Client: The target is a DUF1987 domain-containing protein: MKPLFLKESEVLPAISLNPEIHFFEIKGKSIASDGNLFYNQVLHWLEEYCQNPNNQTTFNFRLEFFNIYSSKMLLSIIYKLNNLKAAGHDVIINWYYKFDDDDMLEAGEDYAFMVDVPFIFIRESNLEDEVFSAIVND

The starting nanobody, numbered sequentially along its chain, is: QVQLVEYGGGSVQAGGYLRLSCVASGSTSGIRAMGWYRQAPGKERELVASISDDGTTYYADSVKGRFTISRDNAKNTVYLQMNSLKPEDTAVYYCAALWIDDEEHMYWGQGTQVTVSS

Predicted starting complex, target first:
């Protein structure tokens, strides 16, 4: 299946969906008031993917911030992943949040409660900022 | 531009082990995932194992429990530890990297031969 790449903008996140190397990611900010054309590309791609998916799908939600409009589109994506799990495939969601962003953690927990897909909550301060800080202070 | 160089291929007897390494150079900050593919004569190339920048790994069913992928970010190097090798593991092994910036690209190494004799 052909990968989907959508470049990050000031108001919409980057999308990289690549089944061949098992890499699925939404990364950045989602603050557009109307992102229908953007998110419909992602949802249509996922509809095709679900017809012949990988046996294992790990999907990374690495969002810094998202608005109410985006929350509904993210839920639609998460429901697609839940249907994939219900069809018998192995699906995991990695939900990233910054060390001081309790609202992002709570948002992920709310989504996890609504579906059967397992979520892994990943505190971002342990990844890039801490690694970069350790290198600088060497 | 990213360049990938594989090391560690060779011939071993069944039940043996090999460790492959892949060193990335060039614009490596854009690498989001690395993996090992293999292609046996007359077969399609298949993903053997991959590791993303967050440490998430994937293994093909045929190698689970026998092969381990790992990385050393300080050296931009990915490893494939291959244990309990079988004749069916005989193939050319390719390192690949998923690179993402303004564009998405897959970069490939030239491959290294692994031969497992019975």
């Amino acid at each position: 299946m052909k990968p989907l790449f959508l470049k990050e903008s000031e108001v919409l996140p980057a999308i990289s969906l690549n089944p061949e190397i098992h890499f699925f990611e939404i990364k950045g900010k989602s603050i557009a008031s109307d992102g229908n054309l953007f998110y419909n590309q992602v949802l249509h791609w996922l509809e095709e993917y679900c017809q012949n998916p990988n046996n294992q799908t790990t999907f990374n939600f690495r969002l810094e911030f998202f608005n109410i409009y985006s929350s509904k589109m993210l839920l639609s994506i998460i429901y697609k992943l839940n249907n994939l799990k219900a069809a018998g495939h192995d699906v995991i969601i990695n939900w990233y949040y910054k060390f001081d962003d309790d609202d992002m953690l709570e948002a992920g927990e709310d989504y996890a409660f609504m579906v059967d897909v397992p979520f892994i909550f990943i505190r971002e301060s342990n990844l890039e900022d801490e690694v970069f800080s350790a290198i600088v202070n060497d | 531009q990213v360049q990938l160089v594989e090391y560690g291929g060779g011939s071993v007897q069944a039940g043996g082990y090999l460790r492959l390494s892949c060193v990335a150079s060039g614009s490596t900050s854009g690498i989001r995932a690395m993996g090992w593919y293999r292609q046996a004569p007359g077969k399609e190339r298949e993903l053997v194992a991959s590791i993303s920048d967050d440490g998430t790994t994937y293994y093909a069913d045929s190698v689970k429990g026998r092969f381990t992928i790992s990385r050393d970010n300080a050296k931009n190097t990915v490893y494939l530890q291959m244990n309990s090798l079988k004749p069916e593991d005989t193939a050319v092994y390719y390192c690949a990297a998923l690179w993402i910036d303004d564009e998405e690209h897959m970069y490939w190494g030239q491959g290294t031969q692994v031969t497992v004799s019975s």

Consultant: All structures and outcomes here are computed, not measured in an experiment.

Client: The first round changes the binder by L98→W/D101→R/E104→Q. L98 rests on target I21 and F23, D101 grazes target F5, and E104 contacts F5 and hydrogen-bonds to target S16 and N18. Upgrade or downgrade?

Consultant: A large predicted downgrade. W98 spreads onto S16 and N18, R101 stays peripheral, and Q104 trades both hydrogen bonds for contact with target P3. Tryptophan may crowd that polar site, though no single change can be blamed.

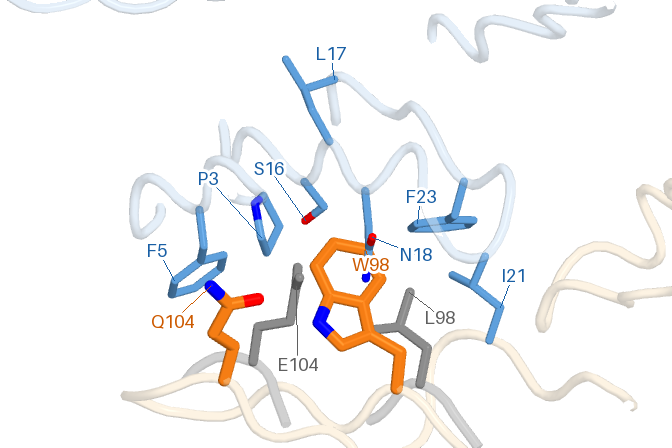
L98→W/E104→Q near target P3, F5, S16, N18, I21 and F23, with old side chains gray, new ones orange and target residues blue. Only one of the repeated predictions is pictured each time, with dashes for its possible hydrogen bonds; the text counts only contacts that most of the models share.

Client: Binder D102 forms a salt bridge with target K7. Is D102→H likely to harm binding?

Consultant: Yes, it is predicted to be harmful. Histidine only brushes target F5 and K7, probably because it lacks the negative charge that attracts the lysine.

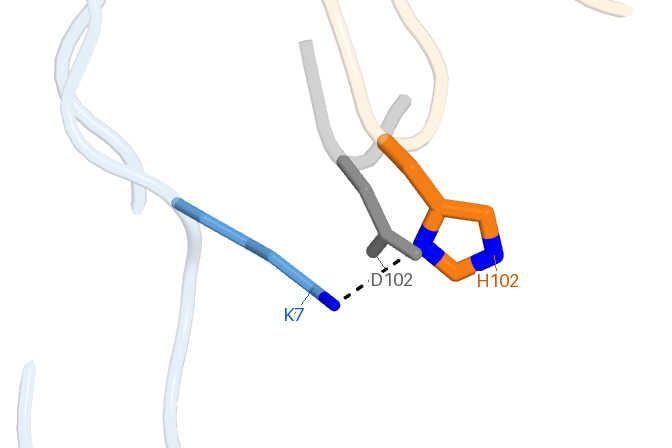
D102→H beside target K7.

Client: Binder G35, in CDR1, hardly reaches target I21. Is G35→A an improvement or a regression?

Consultant: A modelled improvement, and it carries forward. The added methyl meets I21, plausibly filling a small hydrophobic gap.

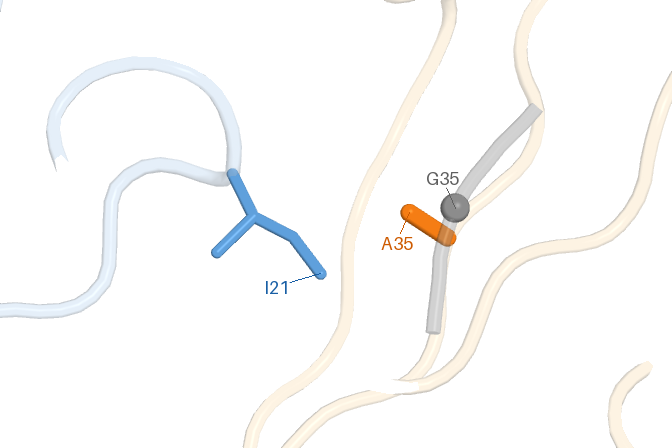
G35→A beside target I21.

Client: In the binder's CDR2, D54 hydrogen-bonds to target Y96, G55 has no stable contact, and T56 touches target T58 and hydrogen-bonds to target N94. Does D54→L/G55→K/T56→V make a better binder?

Consultant: Yes, by prediction, and all three changes stay. L54 lies against target R62 and Y96, K55 finds no steady partner, and V56 skims the surface. Both hydrogen bonds go, as does binder D53's salt bridge to R62. This patch may prefer nonpolar packing, but the contributions aren't separated.

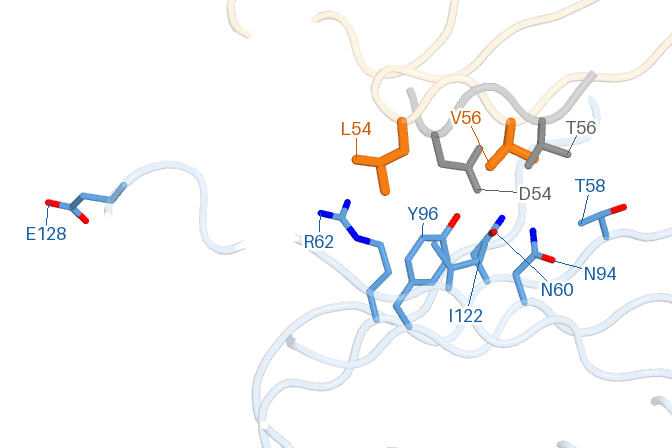
D54→L/T56→V among target T58, N60, R62, N94 and Y96.

Client: Binder Y58 leans on target H22 and Q56. Is binding enhanced by Y58→Q?

Consultant: No, predicted binding is diminished. Q58 hydrogen-bonds to target T58 and binder D53 regains its salt bridge, but binder A35 and L47 slip off target I21, and binder R32 leaves target F23. In this setting, the lost packing seems to outweigh the gains.

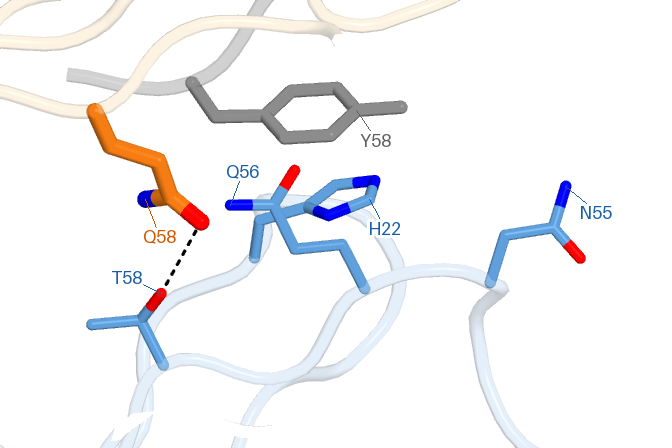
Y58→Q near target H22, Q56 and T58.

Client: Binder A35 sits against target I21. Is reverting it, A35→G, an upgrade or a downgrade?

Consultant: Neither; a computed sideways move, so the best design so far keeps alanine. The I21 contact fades, while binder E104 gains a hydrogen bond to target N18. With CDR2 changed, the methyl appears dispensable.

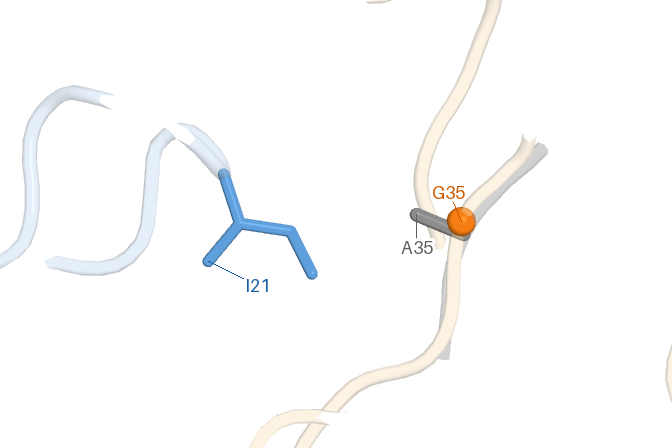
A35→G beside target I21.

Client: Binder E103, in CDR3, only grazes target F5. Is E103→M likely to be harmful?

Consultant: Yes, the predicted harm is large. The binder can no longer be placed reliably on the target. E103's faint contact doesn't explain that.

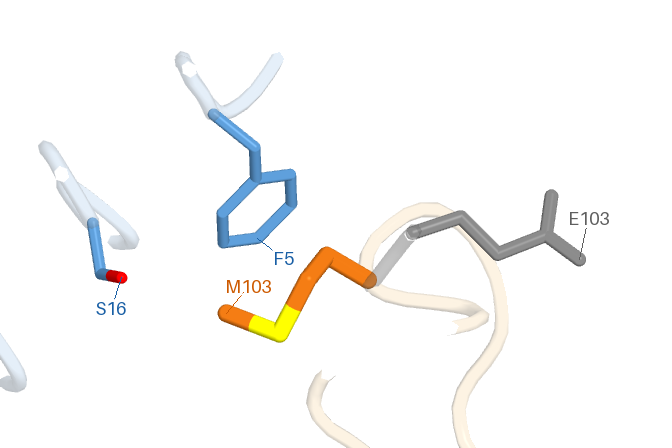
E103→M near target F5 and S16.

Client: Binder Y59 has no stable contact, D102 pairs with target K7, and M106 touches target I21. Is Y59→N/D102→Y/M106→F an improvement or a regression?

Consultant: A large predicted regression. N59 remains unengaged, F106 still meets I21, and Y102 lies against K7 without a salt bridge. Losing that charge pair fits the D102→H result, though the other changes may contribute.

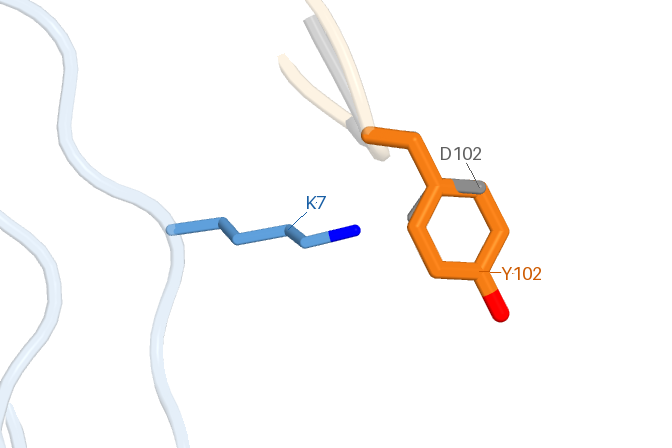
D102→Y beside target K7.

Client: Binder R32 contacts target F23 and pairs with target E25, near the target's positive K27 and R62. Binder S52 also touches F23, and L54 meets target R62 and Y96. Does R32→G/S52→G/L54→V make a better binder?

Consultant: No, a far worse one is predicted. No dependable binding arrangement emerges. Trimming three contacting side chains plausibly removes too much packing, along with the salt bridge.

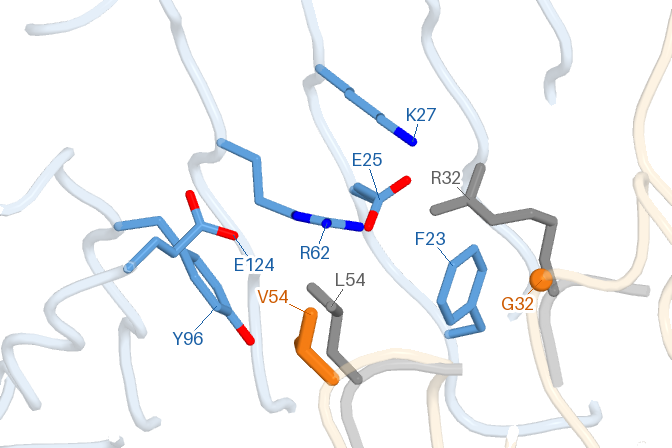
R32→G/L54→V near target F23, E25, R62 and Y96.

Client: Binder L98, in CDR3, covers target I21 and F23. Is binding enhanced by L98→N?

Consultant: No, it is expected to drop sharply. N98 merely brushes target N18. Binder A35 also loses I21, I100 loses target F5, and Y37 loses its hydrogen bond to the target's E20 backbone. A polar amide probably cannot replace leucine on this hydrophobic patch.

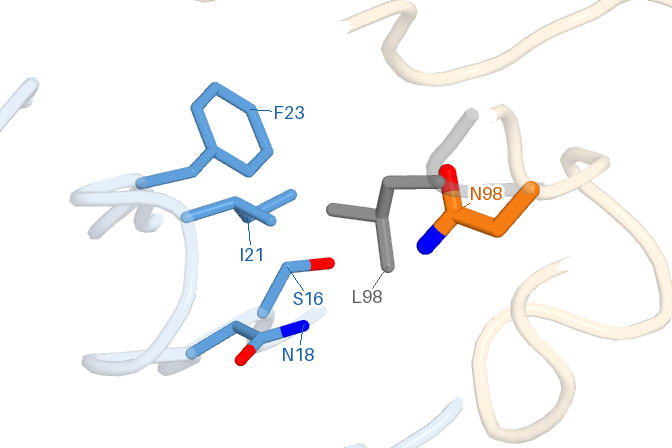
L98→N near target S16, N18, I21 and F23.

Client: Binder R32 engages target F23 and E25, A35 meets target I21, and E103 skims target F5. Is R32→S/A35→P/E103→D an upgrade or a downgrade?

Consultant: A steep computed downgrade, with no trustworthy placement. Serine cannot keep the salt bridge, proline may distort the strand, and position 103 has already proved sensitive. Any could be responsible.

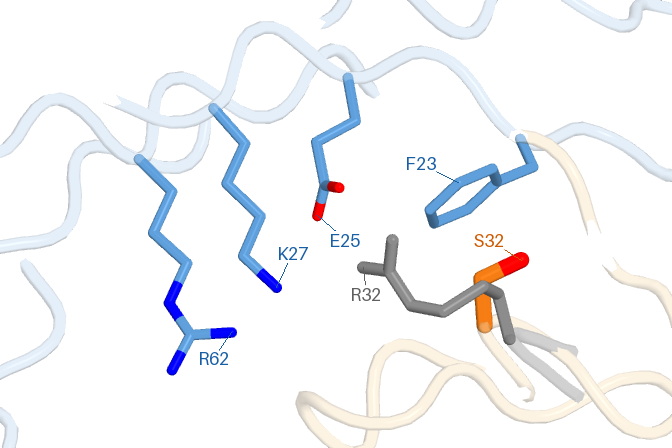
R32→S near target F23, E25, K27 and R62.

Client: Binder A35 touches target I21, Y58 rests on target H22 and Q56, and D101 grazes target F5. Is A35→N/Y58→P/D101→E likely to hurt?

Consultant: Yes, badly, according to the prediction. The binding position becomes uncertain, so new contacts can't be read. Proline removes an aromatic ring and a backbone hydrogen-bond donor, and asparagine may suit I21 poorly, but neither is isolated.

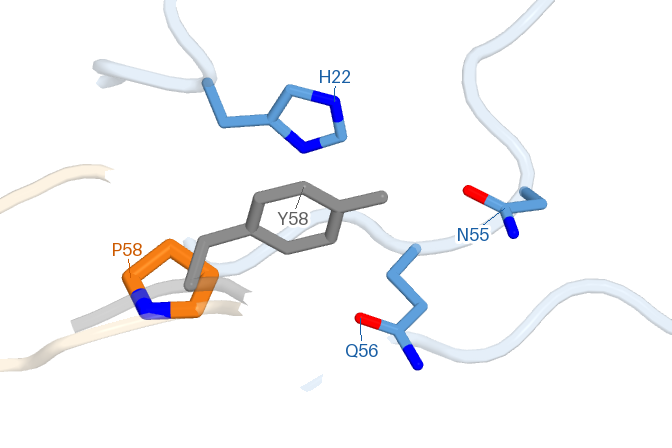
Y58→P, laid onto the earlier design's pose, near target H22, N55 and Q56.

Client: Binder A35 and Y58 have those same contacts, while H105 has no steady partner. Is A35→G/Y58→Q/H105→K an improvement or a regression?

Consultant: A predicted improvement, making this the best design so far. Q58 hydrogen-bonds to target T58 and the target's H22 backbone; G35 and K105 make no lasting contact. Binder Y37 shifts its hydrogen bond from the backbone of target E20 to that of I21, and settles against I21.

Separately, Y58→Q is worse and A35→G neutral. Glycine might let glutamine seat better, or K105 might act indirectly; this round cannot distinguish them.

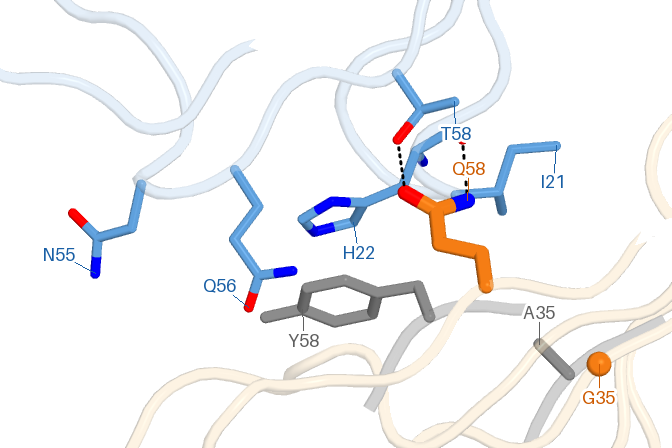
A35→G/Y58→Q near target I21, H22, Q56 and T58.

Client: Binder Q58 now bonds to target H22 and T58. Does Q58→H enhance binding?

Consultant: No, modelled binding is greatly diminished. Histidine contacts target H22 and hydrogen-bonds to target Q56, but both glutamine bonds disappear, as do those from binder Y37 to target I21 and binder Y59 to Q56. The ring probably cannot reproduce the flexible amide's geometry.

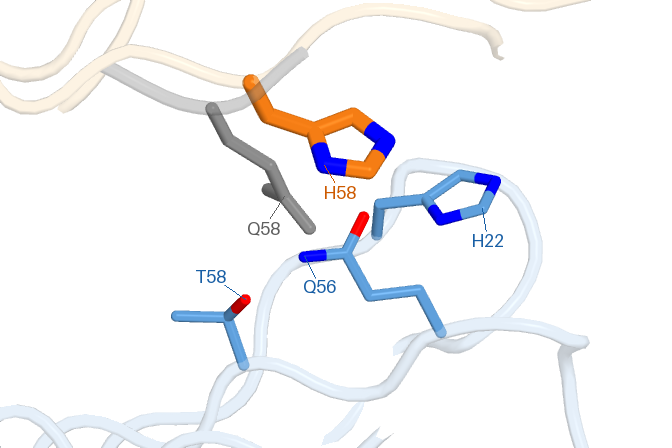
Q58→H near target H22, Q56 and T58.

Client: Binder R32 pairs with target E25 and touches target K27, V56 now rests on target Y96 and I122, and E103 brushes target F5. Does R32→K/V56→I/E103→F strengthen binding?

Consultant: No, it is predicted to be far weaker, with no reliable fit. Two changes are conservative, and every variant replacing E103 fares badly, so I suspect E103→F, without proof.

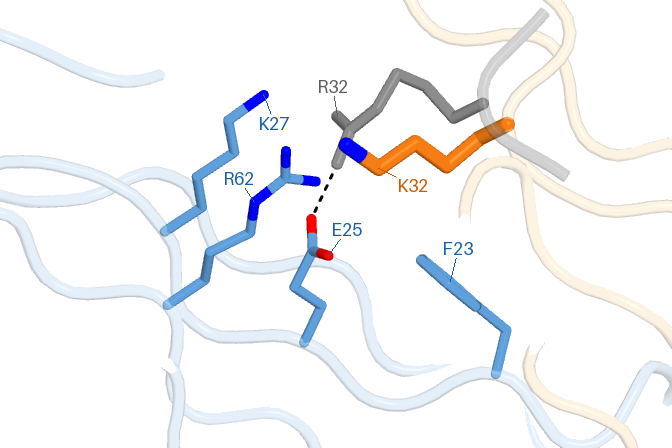
R32→K near target F23, E25, K27 and R62.

Client: Which design is best overall?

Consultant: The one carrying D54→L/G55→K/T56→V/Y58→Q/H105→K, with position 35 back to glycine. Its interface is confidently modelled, and its predicted binding is far better than the starting design's: QVQLVEYGGGSVQAGGYLRLSCVASGSTSGIRAMGWYRQAPGKERELVASISDLKVTQYADSVKGRFTISRDNAKNTVYLQMNSLKPEDTAVYYCAALWIDDEEKMYWGQGTQVTVSS

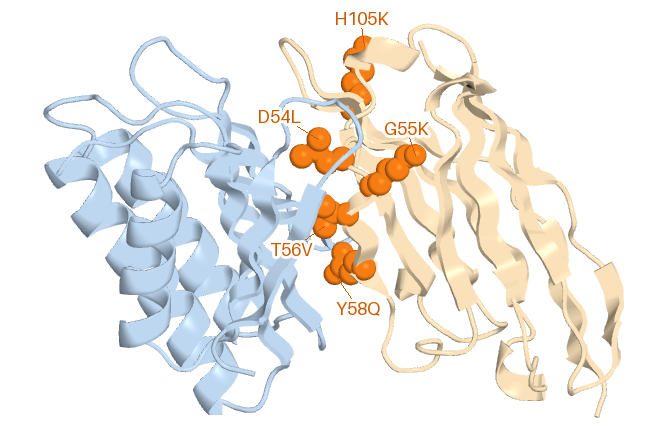
The final complex, with the target pale blue, the binder pale orange and side chains differing from the start as orange spheres.

Client: What does this target want from a binder?

Consultant: The predictions favor hydrophobic cover for target I21 and F23, centered on binder L98, with Y37, M106 and W108 also against I21. Nonpolar binder L54 and V56 appear to suit the patch around target Y96, though they arrive together with K55.

Around that packing, they favor complementary charges: binder D102 with target K7, which has the clearest support, binder R32 with target E25, and binder D53 with target R62. Binder E104 supplies a hydrogen bond to target S16. Binder Q58 bonds to target H22 and T58, but beats tyrosine only in the variant that also carries G35 and K105.

They argue against a small polar residue at binder position 98, losing the acid at 102, histidine at 58 and, less certainly, prolines at 35 or 58 or replacing R32. They also favor keeping E103, despite how little it touches.